The target was a MORN repeat-containing protein from Paenibacillaceae.

Target sequence: MSMQNGLGTEYYPSGRVRYVGEFKDGIYHGTGKVYWETNGILMYEGELKDGDFNGHGTSYFSDGRLCHKGMFKDGRPSFQ

Starting nanobody, numbered sequentially along the chain: EVQLLESGGGEVQPGGSLRLSCAASGFTFSGYTMSWYRQAPGKQREWVSTIDSVGNINYAESVKGRFTISRDNAKNTLYLQMSSLRAEDTAVYYCATRIFYIDFGSGYSQQYWGQGTLVTVKP

A model of the two together, with the target as the first chain:
């Protein structure tokens, strides 16, 4: 087998889903969803590059409230 | 501070065996995917094997059947048991992990590398 490319799932040590989405050479890429470990709630949905939130996406607090919707750059919300 | 320290490299005859170790600190070892990479002189660093936090294992085709990756979460240590070694396995071997950091509204990763341990398979 080679490093993961295309659609896949990564888990926390607890067995809960951490990430569902695209990988490039084992690294989050393209589009995907990241989940909070503590409660399984969606933390981020959107574009990723080199393991970071990057491009258009939506992030949420652990209680499900919207944190940021828009652009992300190098893992962080971008307001440009 | 995240640290990865490889050991166990050395010289070996073709067909021989070595066991590499990587001592990890500065992060919750059991929660992260751990990998071995290698870099031969004049070549790009290449992936060798990966073991994730739940025990799923993958190998590069060139080492499948000869190398065994394992981890001991109680000792924060990653292993690579190498057997049936060939001249083409000569390289510096690196322990690696990618740690994903989450802070309110942000998510990014950081790649960490050890210093490497040299494996030389004599001609």
């Amino acid at each position: 087998m080679s490093m993961q490319n295309g659609l896949g799932t990564e888990y926390y040590p607890s067995g809960r889903v951490r990430y569902v989405g695209e990988f490039k050479d084992g690294i989050y890429h393209g589009t995907g969803k990241v989940y909070w470990e503590t409660n399984g709630i969606l933390m981020y949905e959107g574009e990723l590059k080199d393991g970071d939130f990057n491009g258009h996406g939506t992030s949420y607090f652990s209680d499900g409230r919207l944190c940021h919707k828009g652009m992300f750059k190098d893992g962080r919300p971008s307001f440009q | 501070e995240v640290q990865l320290l490889e050991s166990g490299g050395g010289e070996v005859q073709p067909g021989g065996s070595l066991r590499l170790s990587c001592a990890a600190s500065g992060f919750t070892f059991s929660g992260y995917t751990m990998s071995w990479y290698r870099q031969a002189p004049g070549k790009q660093r290449e992936w060798v094997s990966t073991i994730d936090s739940v025990g799923n294992i993958n190998y590069a085709e060139s080492v499948k059947g000869r190398f065994t990756i394992s981890r001991d979460n109680a000792k924060n240590t990653l292993y690579l048991q190498m057997s049936s070694l060939r001249a083409e396995d000569t390289a510096v071997y690196y322990c690696a992990t990618r740690i994903f950091y989450i802070d309110f509204g942000s998510g990014y990763s950081q790649q960490y590398w050890g210093q490497g341990t040299l494996v030389t398979v004599k001609p």

All structures and outcomes here were computed, so each verdict reflects a predicted interface score and not a measured affinity.

## Mutant 1: G107->I

Binder G107, in CDR3, formed backbone-to-backbone hydrogen bonds with target loop residues F53 and G75. With isoleucine in its place, the mutant was inferior by the score to the starting design, which was retained. No reliable binding arrangement was predicted. Glycine permits close backbone approach and unusual torsion angles, and a side chain may have interfered with either.

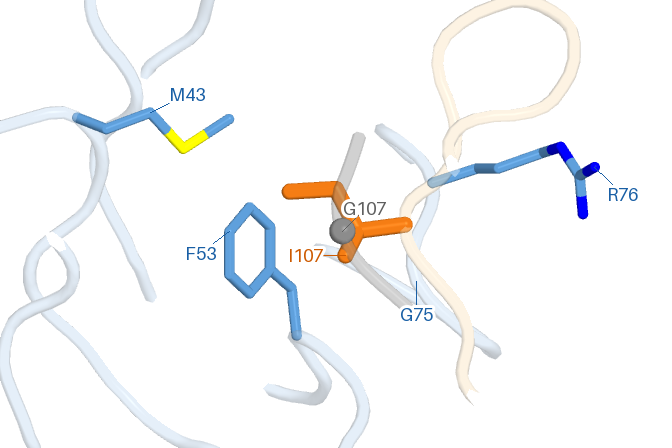
G107->I laid onto the earlier design's pose, with the old residue gray, the new side chain orange and target M43, F53, G75 and R76 blue. The close-ups each come from a single predicted structure, whose polar contacts are dashed; the text goes by what most predictions agree on, which may be fewer bonds.

## Mutant 2: G31->S

In CDR1, serine replaced G31, whose backbone hydrogen-bonded to target strand residue R18. This mutant was superior by the score and became the best design so far. S31 kept the bond to R18 and also rested against target P13. The small side chain probably added contact with the proline ring without displacing the backbone.

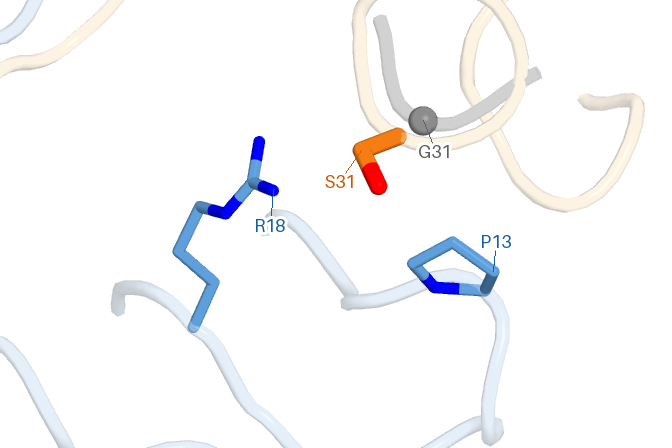
G31->S beside target P13 and R18.

## Mutant 3: S106->Y

CDR3 residue S106, which lay against target R76, was changed to tyrosine. By the score, the result was far inferior to the best design so far, and serine stayed. The nanobody could not be placed with confidence, leaving no contacts to interpret. A bulky ring may have fitted poorly next to the backbone bonds of binder G107.

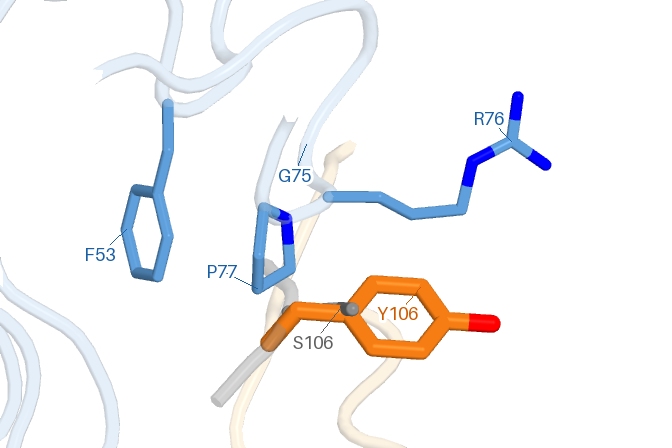
S106->Y with target F53, G75, R76 and P77.

## Mutant 4: Y108->S

Y108 of CDR3 leaned on target loop residue D52. Shortening it to serine gave a greatly inferior score, and the change was dropped. The prediction yielded no dependable complex. The aromatic ring may have been needed to cover the target loop, to support the shape of CDR3, or both.

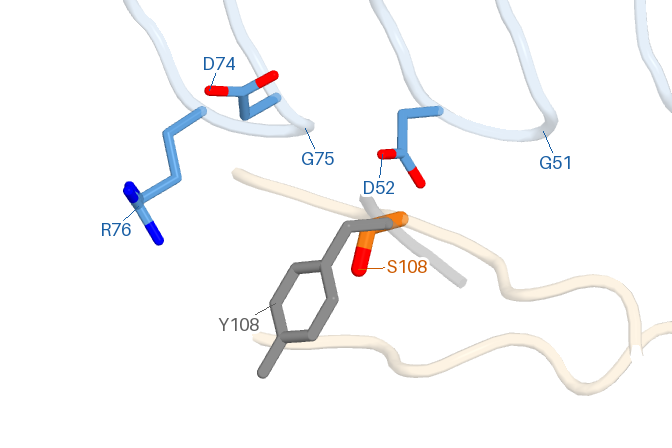
Y108->S near target G51, D52, D74, G75 and R76.

## Mutant 5: G107->S

Serine was placed at CDR3 position 107, where glycine bonded to the backbones of target F53 and G75. The mutant proved far inferior by the score and was set aside. Its position on the target was uncertain. Since a small polar residue was disfavored as well as isoleucine, the position probably depended on having no side chain at all.

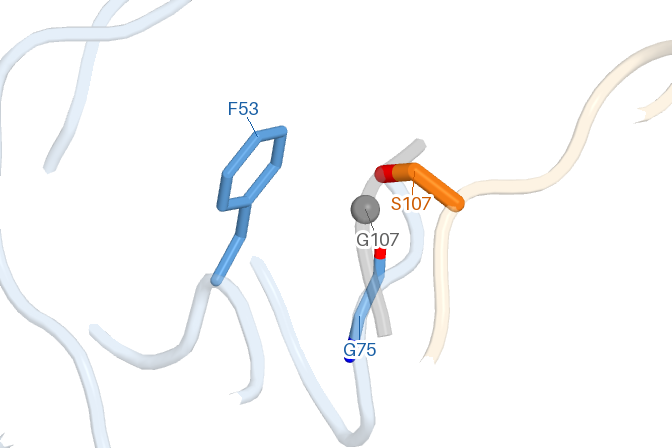
G107->S superimposed on the earlier design's pose, with target F53 and G75.

## Mutant 6: S109->Y

Tyrosine replaced CDR3 residue S109, which hydrogen-bonded to the backbone of target D50, contacted G51 and bonded through its own backbone to D52. The score placed this mutant far below the best design so far, so S109 remained. No trustworthy binding mode emerged. Tyrosine holds its hydroxyl much farther from the main chain and probably could not reproduce serine's close fit to this loop.

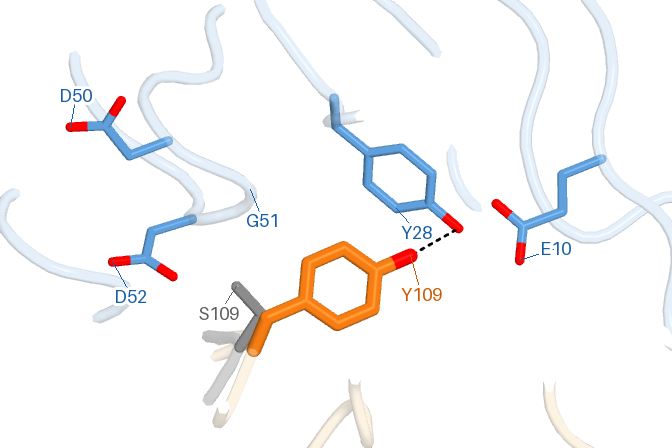
S109->Y with target E10, Y28, D50, G51 and D52.

## Mutant 7: S106->N

S106, the CDR3 residue adjoining target R76, was changed to asparagine. The mutant was inferior by the score and was not carried forward. N106 still met R76, but neighboring binder G105 lost its backbone hydrogen bond to target S59. Together with the tyrosine result, this suggested that side chains larger than serine disturbed the seating of this stretch of CDR3.

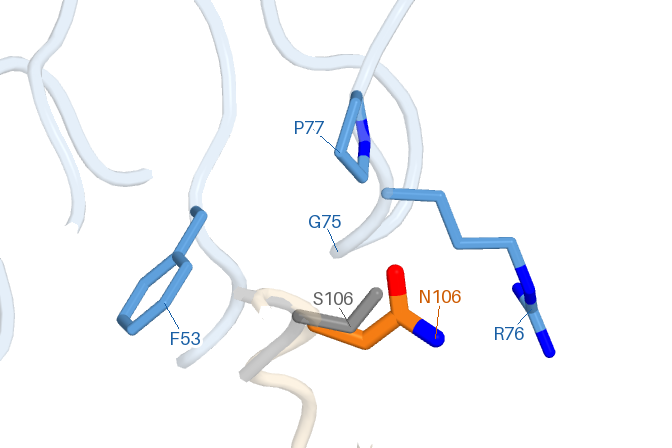
S106->N alongside target F53, G75, R76 and P77.

## Mutant 8: T33->I

T33 in CDR1 made only glancing contact with target strand residue E10. Isoleucine here was far inferior by the score, and threonine was kept. The modelled complex was unreliable, and the faint original contact did not explain so large a drop. Exchanging a hydroxyl for extra hydrocarbon near an acidic side chain was one possible cause.

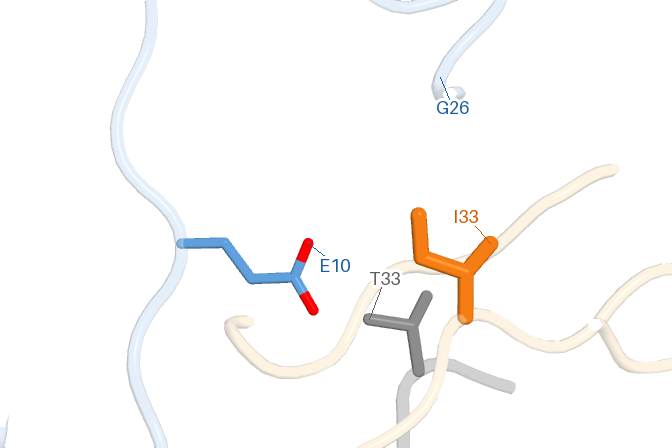
T33->I with target E10 and G26.

## Mutant 9: Y32->Q

Glutamine was substituted for CDR1 residue Y32, which just grazed target R18. An inferior score left the best design so far unchanged. Q32 grazed R18 too, while elsewhere binder V54 gained contact with target P13 and binder G105 lost its bond to target S59. These distant shifts suggested that the tyrosine helped position the binding loops.

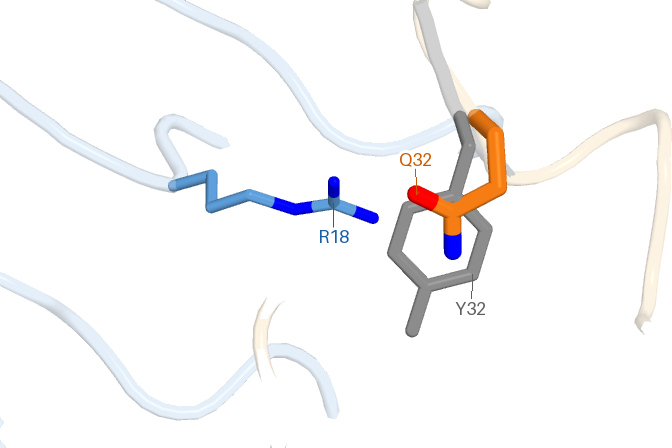
Y32->Q next to target R18.

## Mutant 10: S30->Y

CDR1 residue S30, which scarcely reached target P13, was changed to tyrosine. Superior by the score, this mutant became the best design so far, carrying S30->Y/G31->S. Y30 made fuller contact with P13. Aromatic rings pair well with proline, and the longer side chain probably spanned a gap that serine had left open.

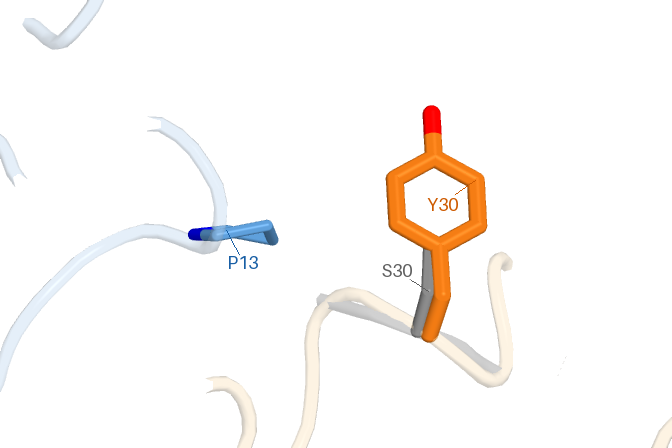
S30->Y beside target P13.

## Mutant 11: G107->P

Proline replaced G107, the CDR3 backbone partner of target F53 and G75. The outcome was a far inferior score, and glycine was retained. No convincing placement was found. Proline lacks an amide hydrogen and restricts backbone rotation, which probably compounded the difficulty of fitting any side chain here.

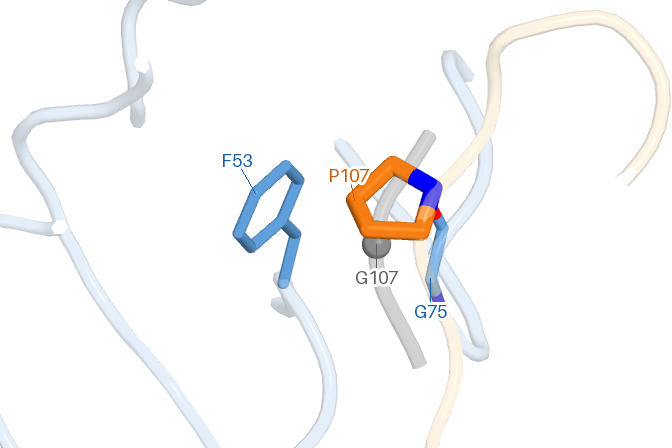
G107->P overlaid on the earlier design's pose, with target F53 and G75.

## Mutant 12: G107->V

The same CDR3 glycine, with its main-chain bonds to target F53 and G75, was changed to valine. This mutant was inferior by a wide margin in the score and was discarded. The prediction did not settle on a credible complex. Like isoleucine, valine branches close to the backbone and may have crowded the target loops or prevented the local turn.

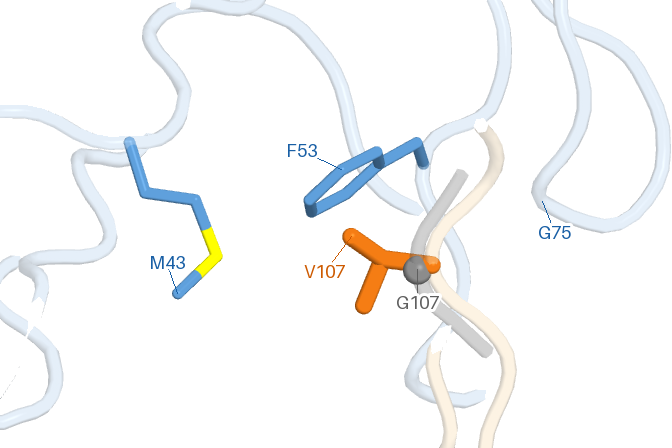
G107->V laid onto the earlier design's pose, with target M43, F53 and G75.

## Mutant 13: I102->Y

I102 in CDR3 sat against target W36 and M43. Tyrosine at this position was superior by the score and joined the two CDR1 changes in the best design so far. Y102 kept both contacts, reached target F53 and hydrogen-bonded to the backbone of target Y60. Its ring probably filled this hydrophobic patch more completely, while its hydroxyl could find a polar partner in the main chain.

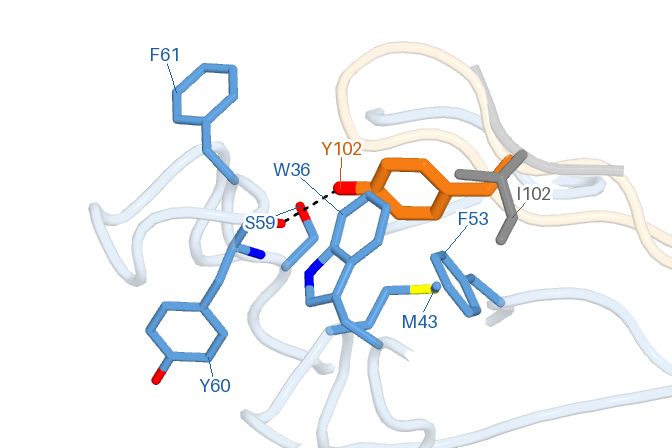
I102->Y among target W36, M43, F53, S59, Y60 and F61.

## Mutant 14: Y59->R

Binder Y59, in CDR2, lightly brushed target M1 and was changed to arginine. The two designs were about equal by the score, and tyrosine stayed. R59 was similarly marginal to M1, and binder F100 lost its contact with target Y28. Position 59 seemed too peripheral for the added charge to matter much.

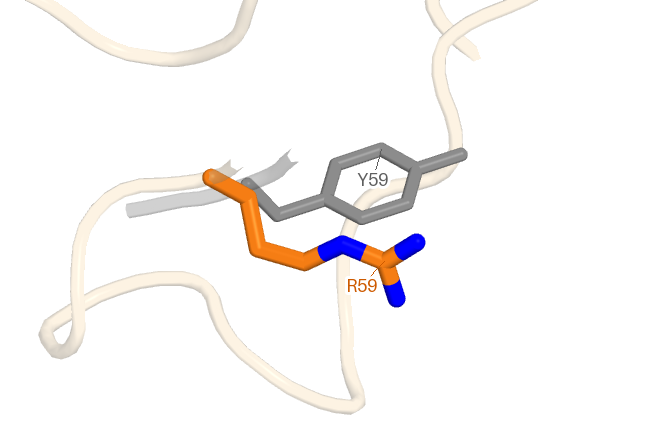
Y59->R, with no target residue near enough to be drawn.

## Mutant 15: F100->W

Tryptophan replaced CDR3 residue F100, which nestled among target Y28, M43 and F53. By the score the mutant was far inferior, and it was not kept. W100 contacted Y28 and formed a hydrogen bond with it, but no longer met M43 or F53. The larger ring apparently could not occupy the same site, and the new bond did not seem to offset the lost hydrophobic contact.

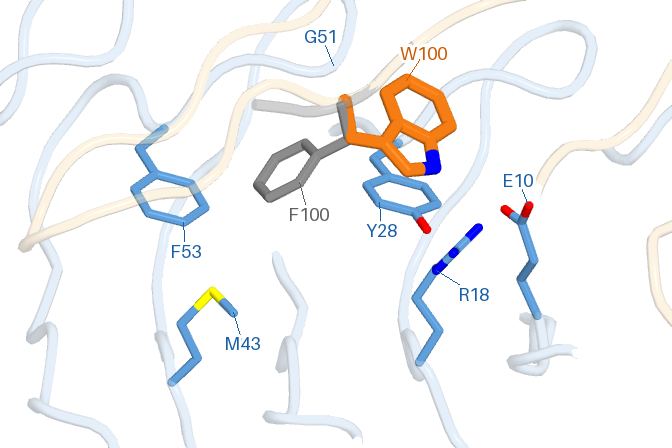
F100->W with target E10, R18, Y28, M43, G51 and F53.

## Mutant 16: G107->H

Histidine was introduced at G107, where the CDR3 backbone paired with target F53 and G75. Compared with the best design so far, it was far inferior by the score and was dropped. The binding geometry could not be assigned reliably. As with the other changes here, a lack of room or a need for glycine's backbone freedom was the likely cause.

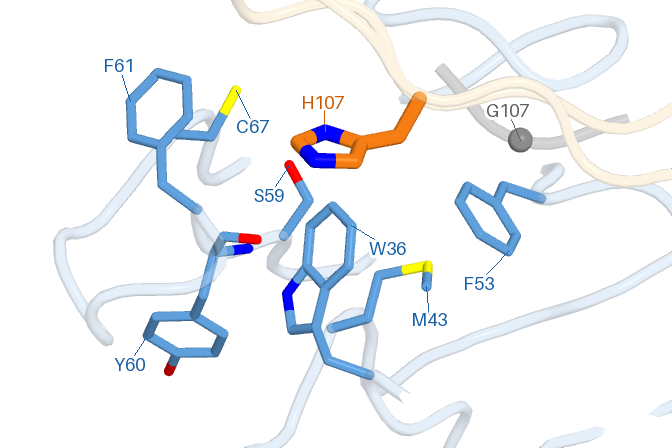
G107->H with target W36, M43, F53, S59, Y60, F61 and C67.

## Mutant 17: S53->W

Binder S53, in CDR2, hydrogen-bonded to the backbone of target Y11 and touched P13. Changing it to tryptophan produced a far inferior score, so serine remained. W53 spread across target E10, Y11, Y12 and P13 but lacked the hydrogen bond. In CDR3, Y102 gained contact with target Y28 and a bond to the backbone of target G51, and F104 met target W36. Meanwhile, binder G105 and Y108 lost their interactions with target S59 and D52, respectively. The bulky ring probably shifted the nanobody into a less favorable fit, despite the new contacts.

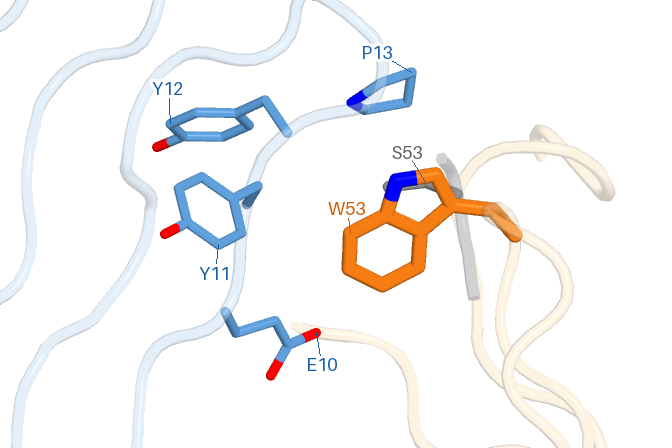
S53->W beside target E10, Y11, Y12 and P13.

## The resulting design

The best design overall was mutant 13, carrying S30->Y/G31->S/I102->Y. It was far superior to the starting design by the score, and its interface was predicted with moderate confidence.

Final sequence: EVQLLESGGGEVQPGGSLRLSCAASGFTFYSYTMSWYRQAPGKQREWVSTIDSVGNINYAESVKGRFTISRDNAKNTLYLQMSSLRAEDTAVYYCATRIFYYDFGSGYSQQYWGQGTLVTVKP

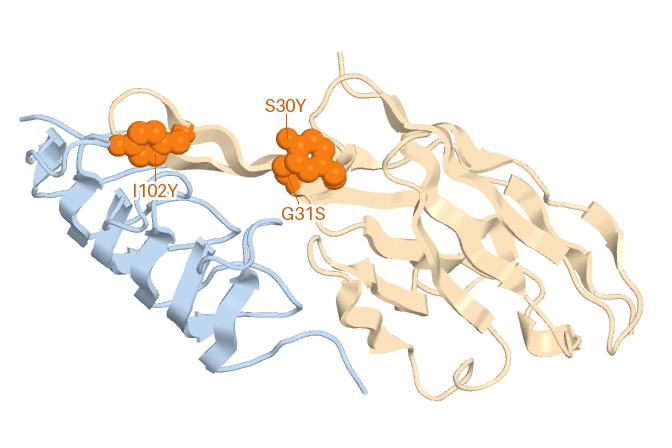
The whole final complex, with the target pale blue, the binder pale orange and the side chains of S30->Y/G31->S/I102->Y as orange spheres.

The predictions favored a binder whose CDR3 combined aromatic contact with a close backbone fit. Phenylalanine at 100 and tyrosine at 102 covered the target patch of Y28, W36, M43 and F53, with the tyrosine also bonding to the backbone of target Y60. Glycine at 107 was preferred over every alternative tried, and it was flanked by small serines at 106 and 109 and an aromatic Y108 against target D52. Binder G105, R98 and framework W47 also met the target, at S59, I27 and the S2 and M3 pair respectively, but were not varied.

Around target P13, the predictions favored tyrosine at binder position 30, serine at 31 with its backbone bond to target R18, and serine at 53 bonded to the backbone of target Y11. They disfavored larger side chains at binder positions 53, 106 and 109, tryptophan at 100, isoleucine at 33, removal of the ring at 32 or 108, and replacement of G107. Added bulk was favored only where it extended contact while preserving the interactions that the residue already made.